Scientist: A glutamate juts from a helix in the middle of this site, flanked by greasy and aromatic side chains. The target is a mammalian glutathione transferase, possibly just one domain of it: MCLSFRIDMYTEGIIDLYELFMCVLVTPDKKDTRMALIKDRRQNYYFPVFEKVLKSHGQDYLAGNKLSRADIHLVELLYCVEEVDASLLAAFPLLQALKTKISNLPNVKTFL

The binder is a nanobody, which starts as: EVQLVESGGGLVQAGGSLRLSCVASGIINKYSLRAWYRQPPGNERDWVATIFQGNTDYADSVKGRFTVSRDNAKNTLYLQMNSLEPEDTATYYCWDHFFDIWGQGTLVTVSS

Predicted complex (target, then binder):
Amino acid sequence: MCLSFRIDMYTEGIIDLYELFMCVLVTPDKKDTRMALIKDRRQNYYFPVFEKVLKSHGQDYLAGNKLSRADIHLVELLYCVEEVDASLLAAFPLLQALKTKISNLPNVKTFL
Amino acid sequence: EVQLVESGGGLVQAGGSLRLSCVASGIINKYSLRAWYRQPPGNERDWVATIFQGNTDYADSVKGRFTVSRDNAKNTLYLQMNSLEPEDTATYYCWDHFFDIWGQGTLVTVSS
């Protein structure tokens, strides 16, 4: 229950960040600078929180020692962020390590 | 907003080949884990293949005969189906993991 709820909460936050971030990317000539700054603060909040979670337990994945759908969602987002501006990930070495680990998994079906 | 549209289904004789396409439109995550599923007539939807960051995985029943690939520039997912058998008859669906959305499906009928 607590673990499943945390995974759901992480997933919702990641999807919200992606939608906000990609609105700026997909429609750059219609950007609202104030709205982009407000939404960018959500990105800056969640990435430090995820990095702290990984650092605090020292294990491979957001929920601990087992891969969950939240890790996949996070890595899906991190690839998009990196394509737009790789410097946005510079402060988050554990997120970068997670991205590499997930990208090299040999059996992706197991996580569905 | 995000839509997946499959195409390429049809009637083919056993031993033949088909290539299915799934075009994604709207605000998509081009790095999303994508998958093909199929639903044989009167049966549950079964997993076929998954692709994530160049890593692929296949159901045992299609391994060696089917190849999943993607073209991120065209936002298109492909399924190359070779050596088709009557048991491959199904409606084929593409699935986007990040947004948890499905296409409408494309019917493949393999005649003996």

Colleague: That glutamate is the target's Glu76, and the nanobody's CDR1, CDR2 and CDR3 loops all reach it. Numbering runs sequentially along each chain, without an antibody scheme. Every structure and binding effect here comes from computation, not measurement. Each mutant is compared with the baseline, the best design up to that point.

Scientist: If a mutant with Phe52Glu and Thr56Pro in CDR2 were built, would it beat the starting design?

Colleague: Probably not; it is predicted to fall far short. Phe52 rests against the target's Glu76, Ile102 and Val108, while Thr56 only grazes its Pro106. The mutant has no reliable placement. A carboxylate beside an acid and hydrophobic residues looks unfavorable, but proline could also distort the loop, so neither change can be singled out.

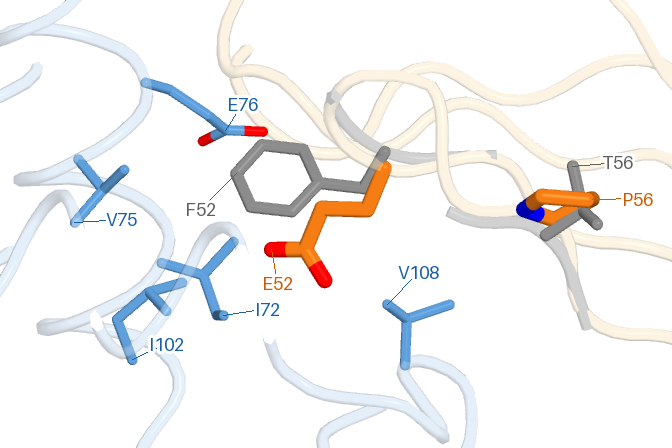
Phe52Glu and Thr56Pro overlaid on the earlier pose near the target's Glu76, Ile102 and Val108, with old side chains gray, new ones orange and target residues blue. Only one of the repeated predictions is pictured each time, with dashes for its possible hydrogen bonds; the description keeps to bonds found in a majority of the models.

Scientist: What does Phe99Leu, in CDR3, do to target engagement?

Colleague: Probably nothing much. The phenylalanine lies against the target's Tyr18 and Glu19, whereas leucine just brushes Tyr18. Hydrogen bonds from the binder's Ile28 backbone and Ser32 also disappear, so these contacts seem dispensable. We keep Phe99.

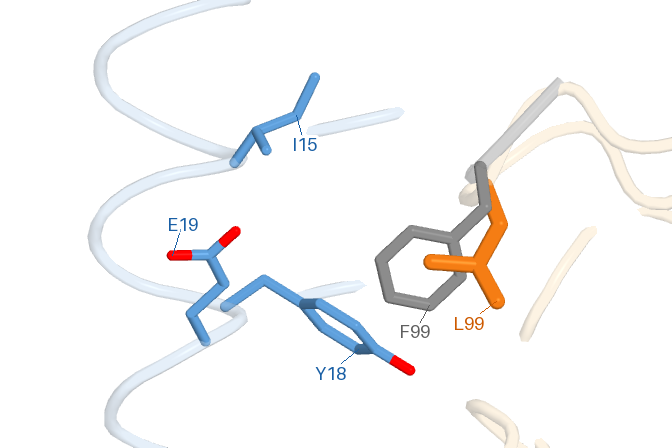
Phe99Leu beside the target's Ile15, Tyr18 and Glu19.

Scientist: Which way does binding move with His97Ile, also in CDR3?

Colleague: Sharply downward, in the prediction. His97 sits against the target's Ile72 and His73 and hydrogen bonds to its Glu76. With isoleucine, no dependable pose emerges. A pure hydrocarbon cannot make that bond, which may leave the carboxylate short of a partner.

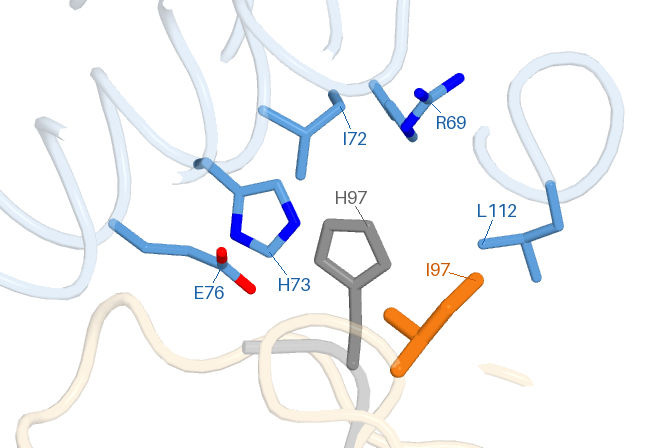
His97Ile overlaid on the earlier pose near the target's Ile72, His73 and Glu76.

Scientist: Is binding lower or higher with Asn29Leu and Leu33Tyr together in CDR1?

Colleague: Higher, as modelled. Asn29 touches the target's Tyr18, Glu76 and Cys80, with hydrogen bonds to the first two; Leu29 makes no lasting contact. Tyr33 keeps the leucine's backbone bond to Glu76 and its packing against Val108 and Leu112, and the larger ring also covers Ile72 and Glu76. Meanwhile the binder's Ile28 trades its bond to Tyr18 for the target's Met22, Leu25 and Val26. Extra hydrophobic burial may outweigh the lost hydrogen bonds, though the credit can't be divided. Both changes enter the baseline.

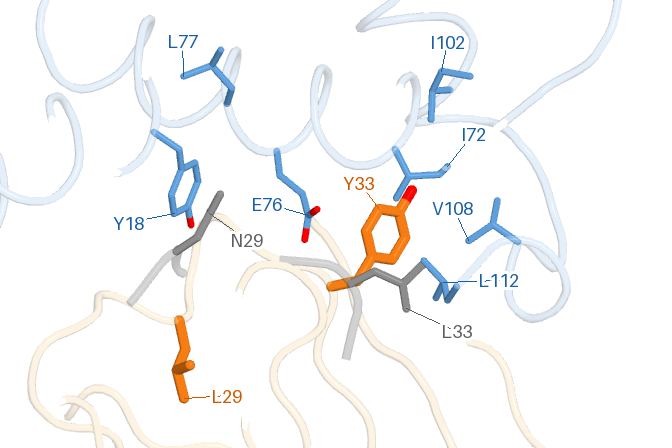
Leu33Tyr and Asn29Leu with the target's Tyr18, Ile72, Glu76, Val108 and Leu112.

Scientist: Would Tyr31Val, in the same loop, outdo that baseline?

Colleague: Most likely, yes. Tyr31 meets the target's Leu25, Tyr79, Cys80 and Glu83, hydrogen bonding to Glu83 and, through its backbone, to Tyr18. Valine retains only the packing against Tyr79, Cys80 and Glu83, while the binder's Lys30 settles closer against Glu83. Perhaps a compact side chain seats the loop better. Val31 is carried forward.

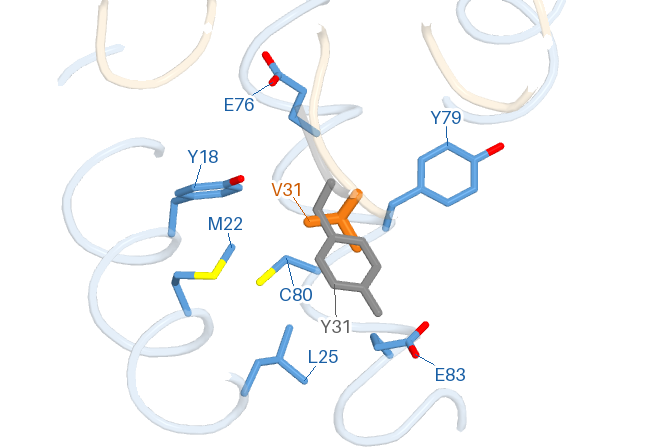
Tyr31Val against the target's Tyr79, Cys80 and Glu83.

Scientist: What would you predict for Gly26Tyr, at the start of CDR1?

Colleague: Probably much weaker engagement. Gly26 skims the target's Met22 and Val26, and the tyrosine mutant finds no convincing position. The ring may be too bulky, or the loop may need a backbone shape that glycine adopts easily.

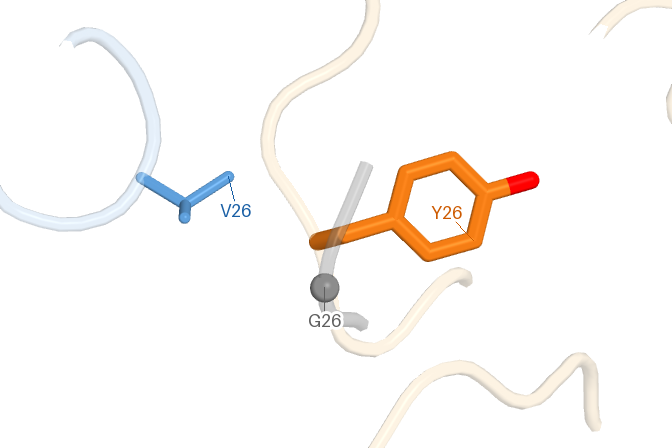
Gly26Tyr overlaid on the earlier pose beside the target's Val26.

Scientist: In which direction does Ser32Met, further along CDR1, shift binding?

Colleague: Steeply downward, by computation. Serine only lightly touches the target's Tyr18 and Glu76, and methionine leans on Tyr18. That added contact doesn't explain the loss, though a long side chain might crowd the middle of the interface.

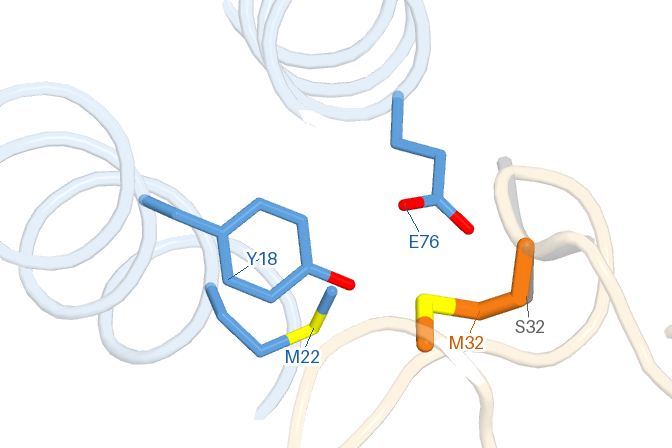
Ser32Met near the target's Tyr18, Met22 and Glu76.

Scientist: Does Asp57Tyr, in CDR2, leave binding lower or higher?

Colleague: Far lower, in the model, with no trustworthy pose. Asp57 hardly reaches the target's Asn107, in a loop, so its contacts don't account for this. Its charge or small size may matter indirectly.

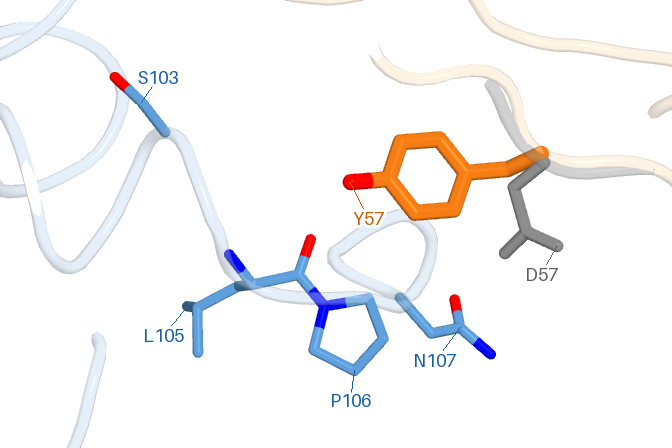
Asp57Tyr overlaid on the earlier pose near the target's Pro106 and Asn107.

Scientist: Would Asp57Tyr combined with His97Val beat the baseline?

Colleague: Probably not; it is expected to trail badly, and again its placement is uncertain. Valine cannot supply the histidine's hydrogen bond to the target's Glu76, and it offers less surface to Ile72, His73 and Leu112. But Asp57Tyr alone has the same outcome, so this says little about valine.

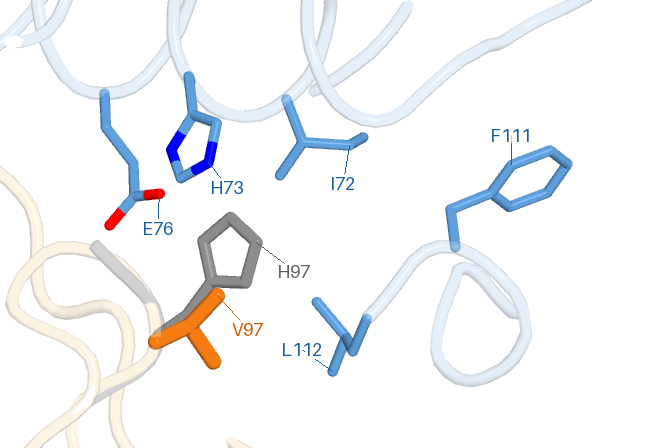
His97Val overlaid on the earlier pose near the target's Ile72, His73, Glu76 and Leu112.

Scientist: What is the consequence of Gln53Tyr in CDR2?

Colleague: Probably weaker engagement. Both side chains lie against the target's Tyr79, and tyrosine adds a hydrogen bond to its Glu83. The contacts give no reason for the decline; an extra bond on an exposed surface need not repay the water it displaces.

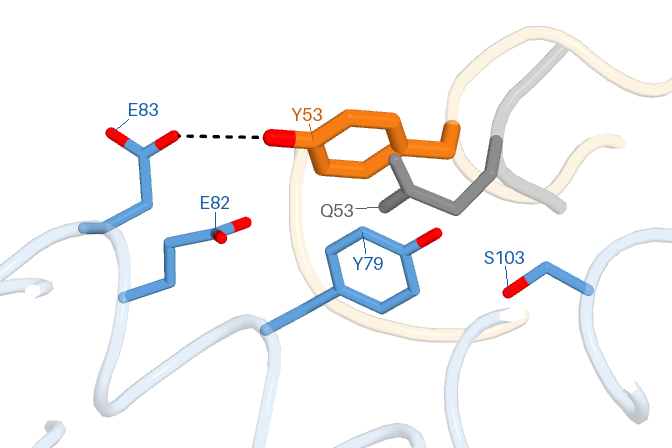
Gln53Tyr with the target's Tyr79 and Glu83.

Scientist: Which way does Tyr33Asp take binding?

Colleague: A long way down, as predicted. The ring spanning the target's Ile72, Glu76, Val108 and Leu112 is gone, and the model cannot settle on a pose. Aspartate probably leaves the hydrophobic patch uncovered while putting one negative charge beside another.

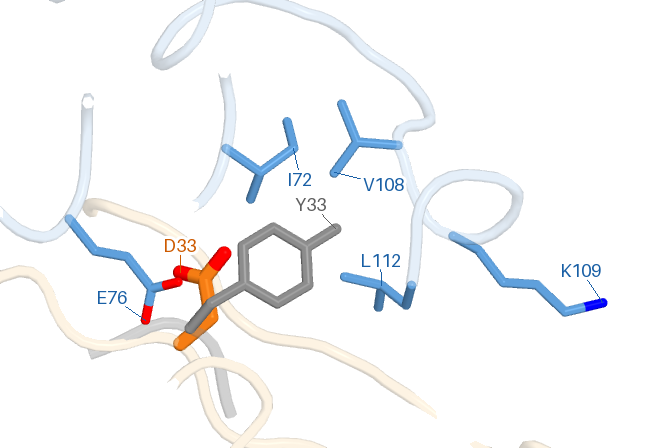
Tyr33Asp overlaid on the earlier pose near the target's Ile72, Glu76, Val108 and Leu112.

Scientist: Is binding lower or higher after Gly26Arg?

Colleague: Predicted to be much lower. Arginine merely grazes the target's Val26, and its neighbors suffer: the binder's Ile27 leaves the target's Met22, and Ile28 leaves Leu25 and Val26. A side chain here seems to dislodge the loop from that hydrophobic patch.

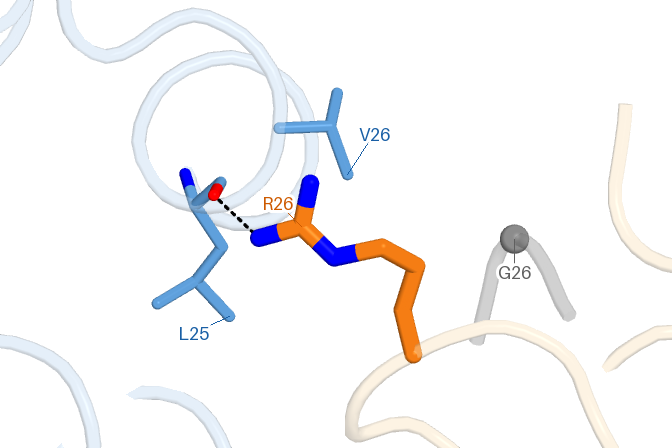
Gly26Arg near the target's Leu25 and Val26, with the old binder overlaid on the new pose.

Scientist: Would a hydrophobic residue there, Gly26Ile, beat the baseline?

Colleague: Probably not; it should fall well short. Isoleucine matches the target's Met22 and Val26 chemically, yet glycine's light touch gives way to an undetermined pose. That points to space or backbone shape more than polarity.

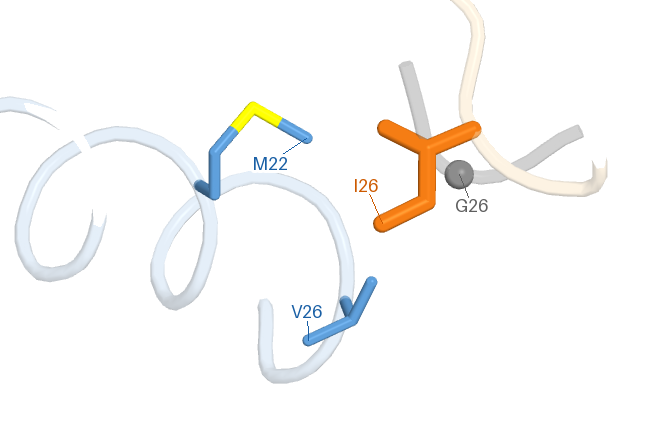
Gly26Ile beside the target's Met22 and Val26.

Scientist: What do you expect from Ile28Pro, two residues along?

Colleague: Probably weaker engagement. Isoleucine covers the target's Met22, Leu25 and Val26; proline holds the first two but misses Val26. Shorter reach or a more constrained backbone could be responsible.

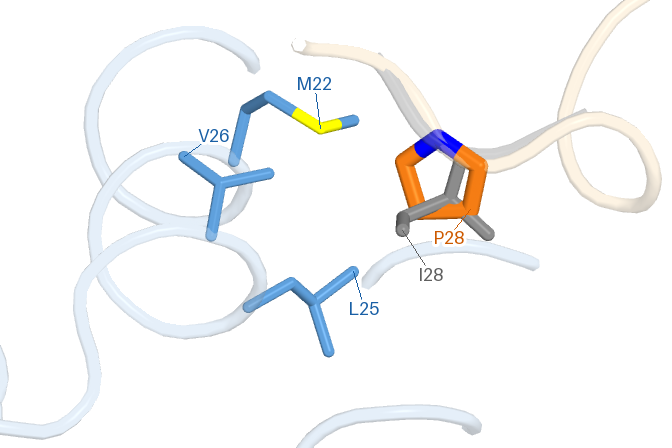
Ile28Pro against the target's Met22, Leu25 and Val26.

Scientist: Where does binding go with Leu29Ser and Val31Tyr together?

Colleague: The prediction drops steeply. Unlike leucine, Ser29 touches the target's Tyr18 and Met22 and hydrogen bonds to Tyr18. Tyr31 keeps valine's partners and regains its bond to the target's Glu83. However, the binder's Ile28 loses Met22, Leu25 and Val26, and the new bonds apparently don't compensate. Tyrosine already compares poorly with valine at 31, so serine's share is unclear.

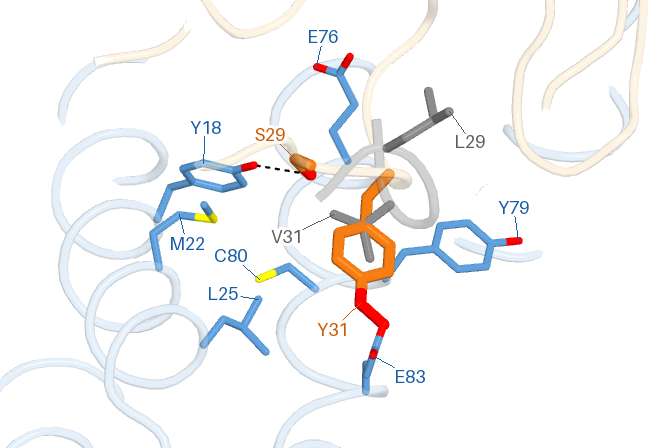
Val31Tyr and Leu29Ser with the target's Tyr18, Met22, Tyr79, Cys80 and Glu83.

Scientist: Does Gln53Asn lower or raise binding?

Colleague: It lowers the predicted binding. The shorter amide still lies against the target's Tyr79 and even hydrogen bonds to it, so the contacts leave this unexplained. Glutamine's length and flexibility may simply fit better than either asparagine or tyrosine.

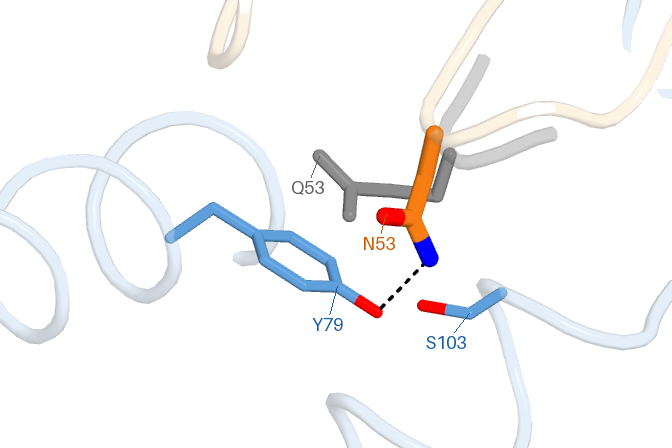
Gln53Asn near the target's Tyr79 and Ser103.

Scientist: Would a mutant with Tyr33Leu and Gln53Tyr come out ahead?

Colleague: Probably not; it would fall short. Leu33 keeps the backbone bond to the target's Glu76 and contact with Val108 and Leu112, but gives up packing against Ile72 and Glu76. Tyr53 stays on the target's Tyr79, and the binder's Ser32 gains a bond to Tyr18. Since Gln53Tyr is unfavorable alone, the leucine's cost remains uncertain.

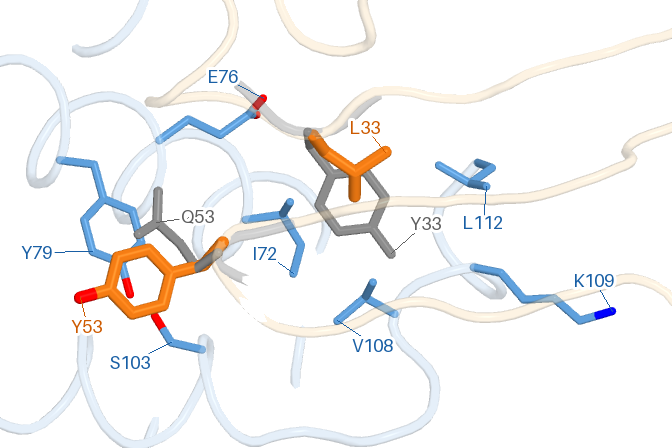
Tyr33Leu and Gln53Tyr with the target's Ile72, Glu76, Tyr79, Val108 and Leu112.

Scientist: How does Gly26Val affect engagement?

Colleague: It probably weakens it greatly. Where glycine sits lightly by the target's Met22 and Val26, valine yields no credible pose. Tyrosine, arginine, isoleucine and valine differ widely, so the likely common problem is losing glycine's smallness or flexibility.

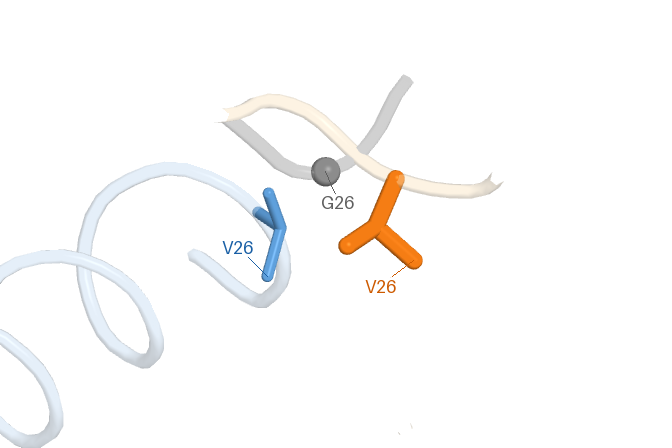
Gly26Val overlaid on the earlier pose beside the target's Val26.

Scientist: In which direction does Phe98Gly, in CDR3, move binding?

Colleague: Upward: predicted binding improves. Phe98 presses against the target's Ile14, Ile15, Tyr18, His73 and Glu76, while glycine only brushes the last three. The binder's Phe99 gains the target's Met22, and Phe52 lets go of Glu76. Contacts alone hardly explain the gain; perhaps the ring is a strained fit and glycine lets the loop relax. Gly98 joins the baseline.

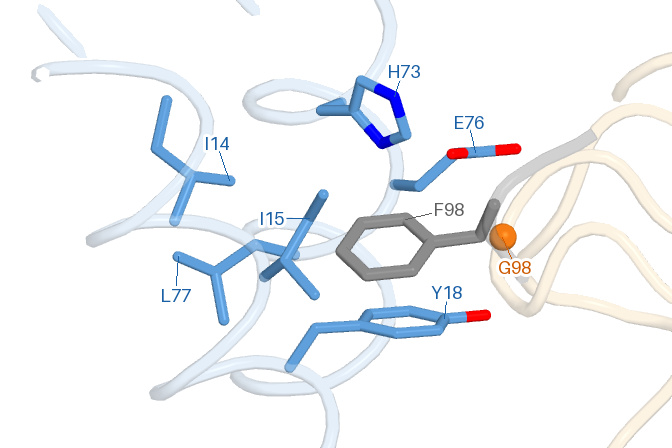
Phe98Gly near the target's Ile14, Ile15, Tyr18, His73 and Glu76.

Scientist: Which design is best overall?

Colleague: The one carrying Asn29Leu, Tyr31Val, Leu33Tyr and Phe98Gly. It is predicted to bind far better than the start, with a confidently modelled interface: EVQLVESGGGLVQAGGSLRLSCVASGIILKVSYRAWYRQPPGNERDWVATIFQGNTDYADSVKGRFTVSRDNAKNTLYLQMNSLEPEDTATYYCWDHGFDIWGQGTLVTVSS

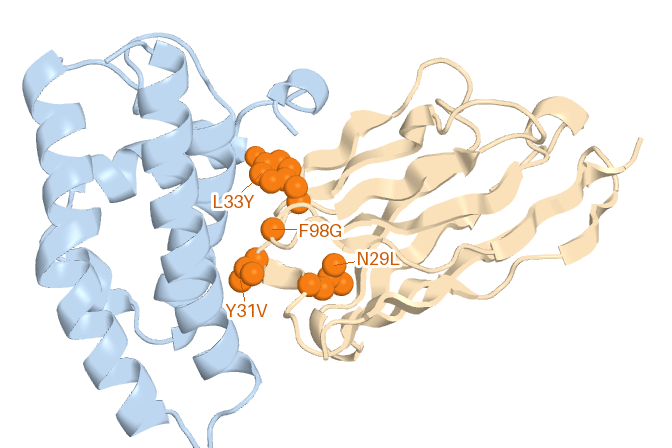
The whole final complex, with the target pale blue, the binder pale orange and the side chains that differ from the start as orange spheres.

Scientist: So what does this target want from a binder?

Colleague: The predictions favor hydrogen bond partners for its Glu76, surrounded by hydrophobic packing. The binder's His97 side chain and Tyr33 backbone supply the bonds, while Tyr33's ring covers the target's Ile72, Val108 and Leu112, with the binder's Trp95 also on Leu112.

On one flank, they favor the binder's Ile27 and Ile28 on the patch formed by the target's Met22, Leu25 and Val26, with glycine at binder position 26. Leu29 accompanies that arrangement without steadily touching the target. Around the target's Tyr79, the preferred design has compact Val31, aromatic Phe52 and flexible Gln53, and its Lys30 forms a salt bridge to the target's Glu83. Small residues are favored at binder positions 32 and 98, while 99 accepts phenylalanine or leucine.

They disfavor acidic side chains near the target's Glu76, a purely hydrophobic replacement for the binder's His97, tyrosine at 57, and bulk at 26 or 32. Above all, they favor well-seated loops over extra contacts: several mutants gain a hydrogen bond and still lose predicted binding.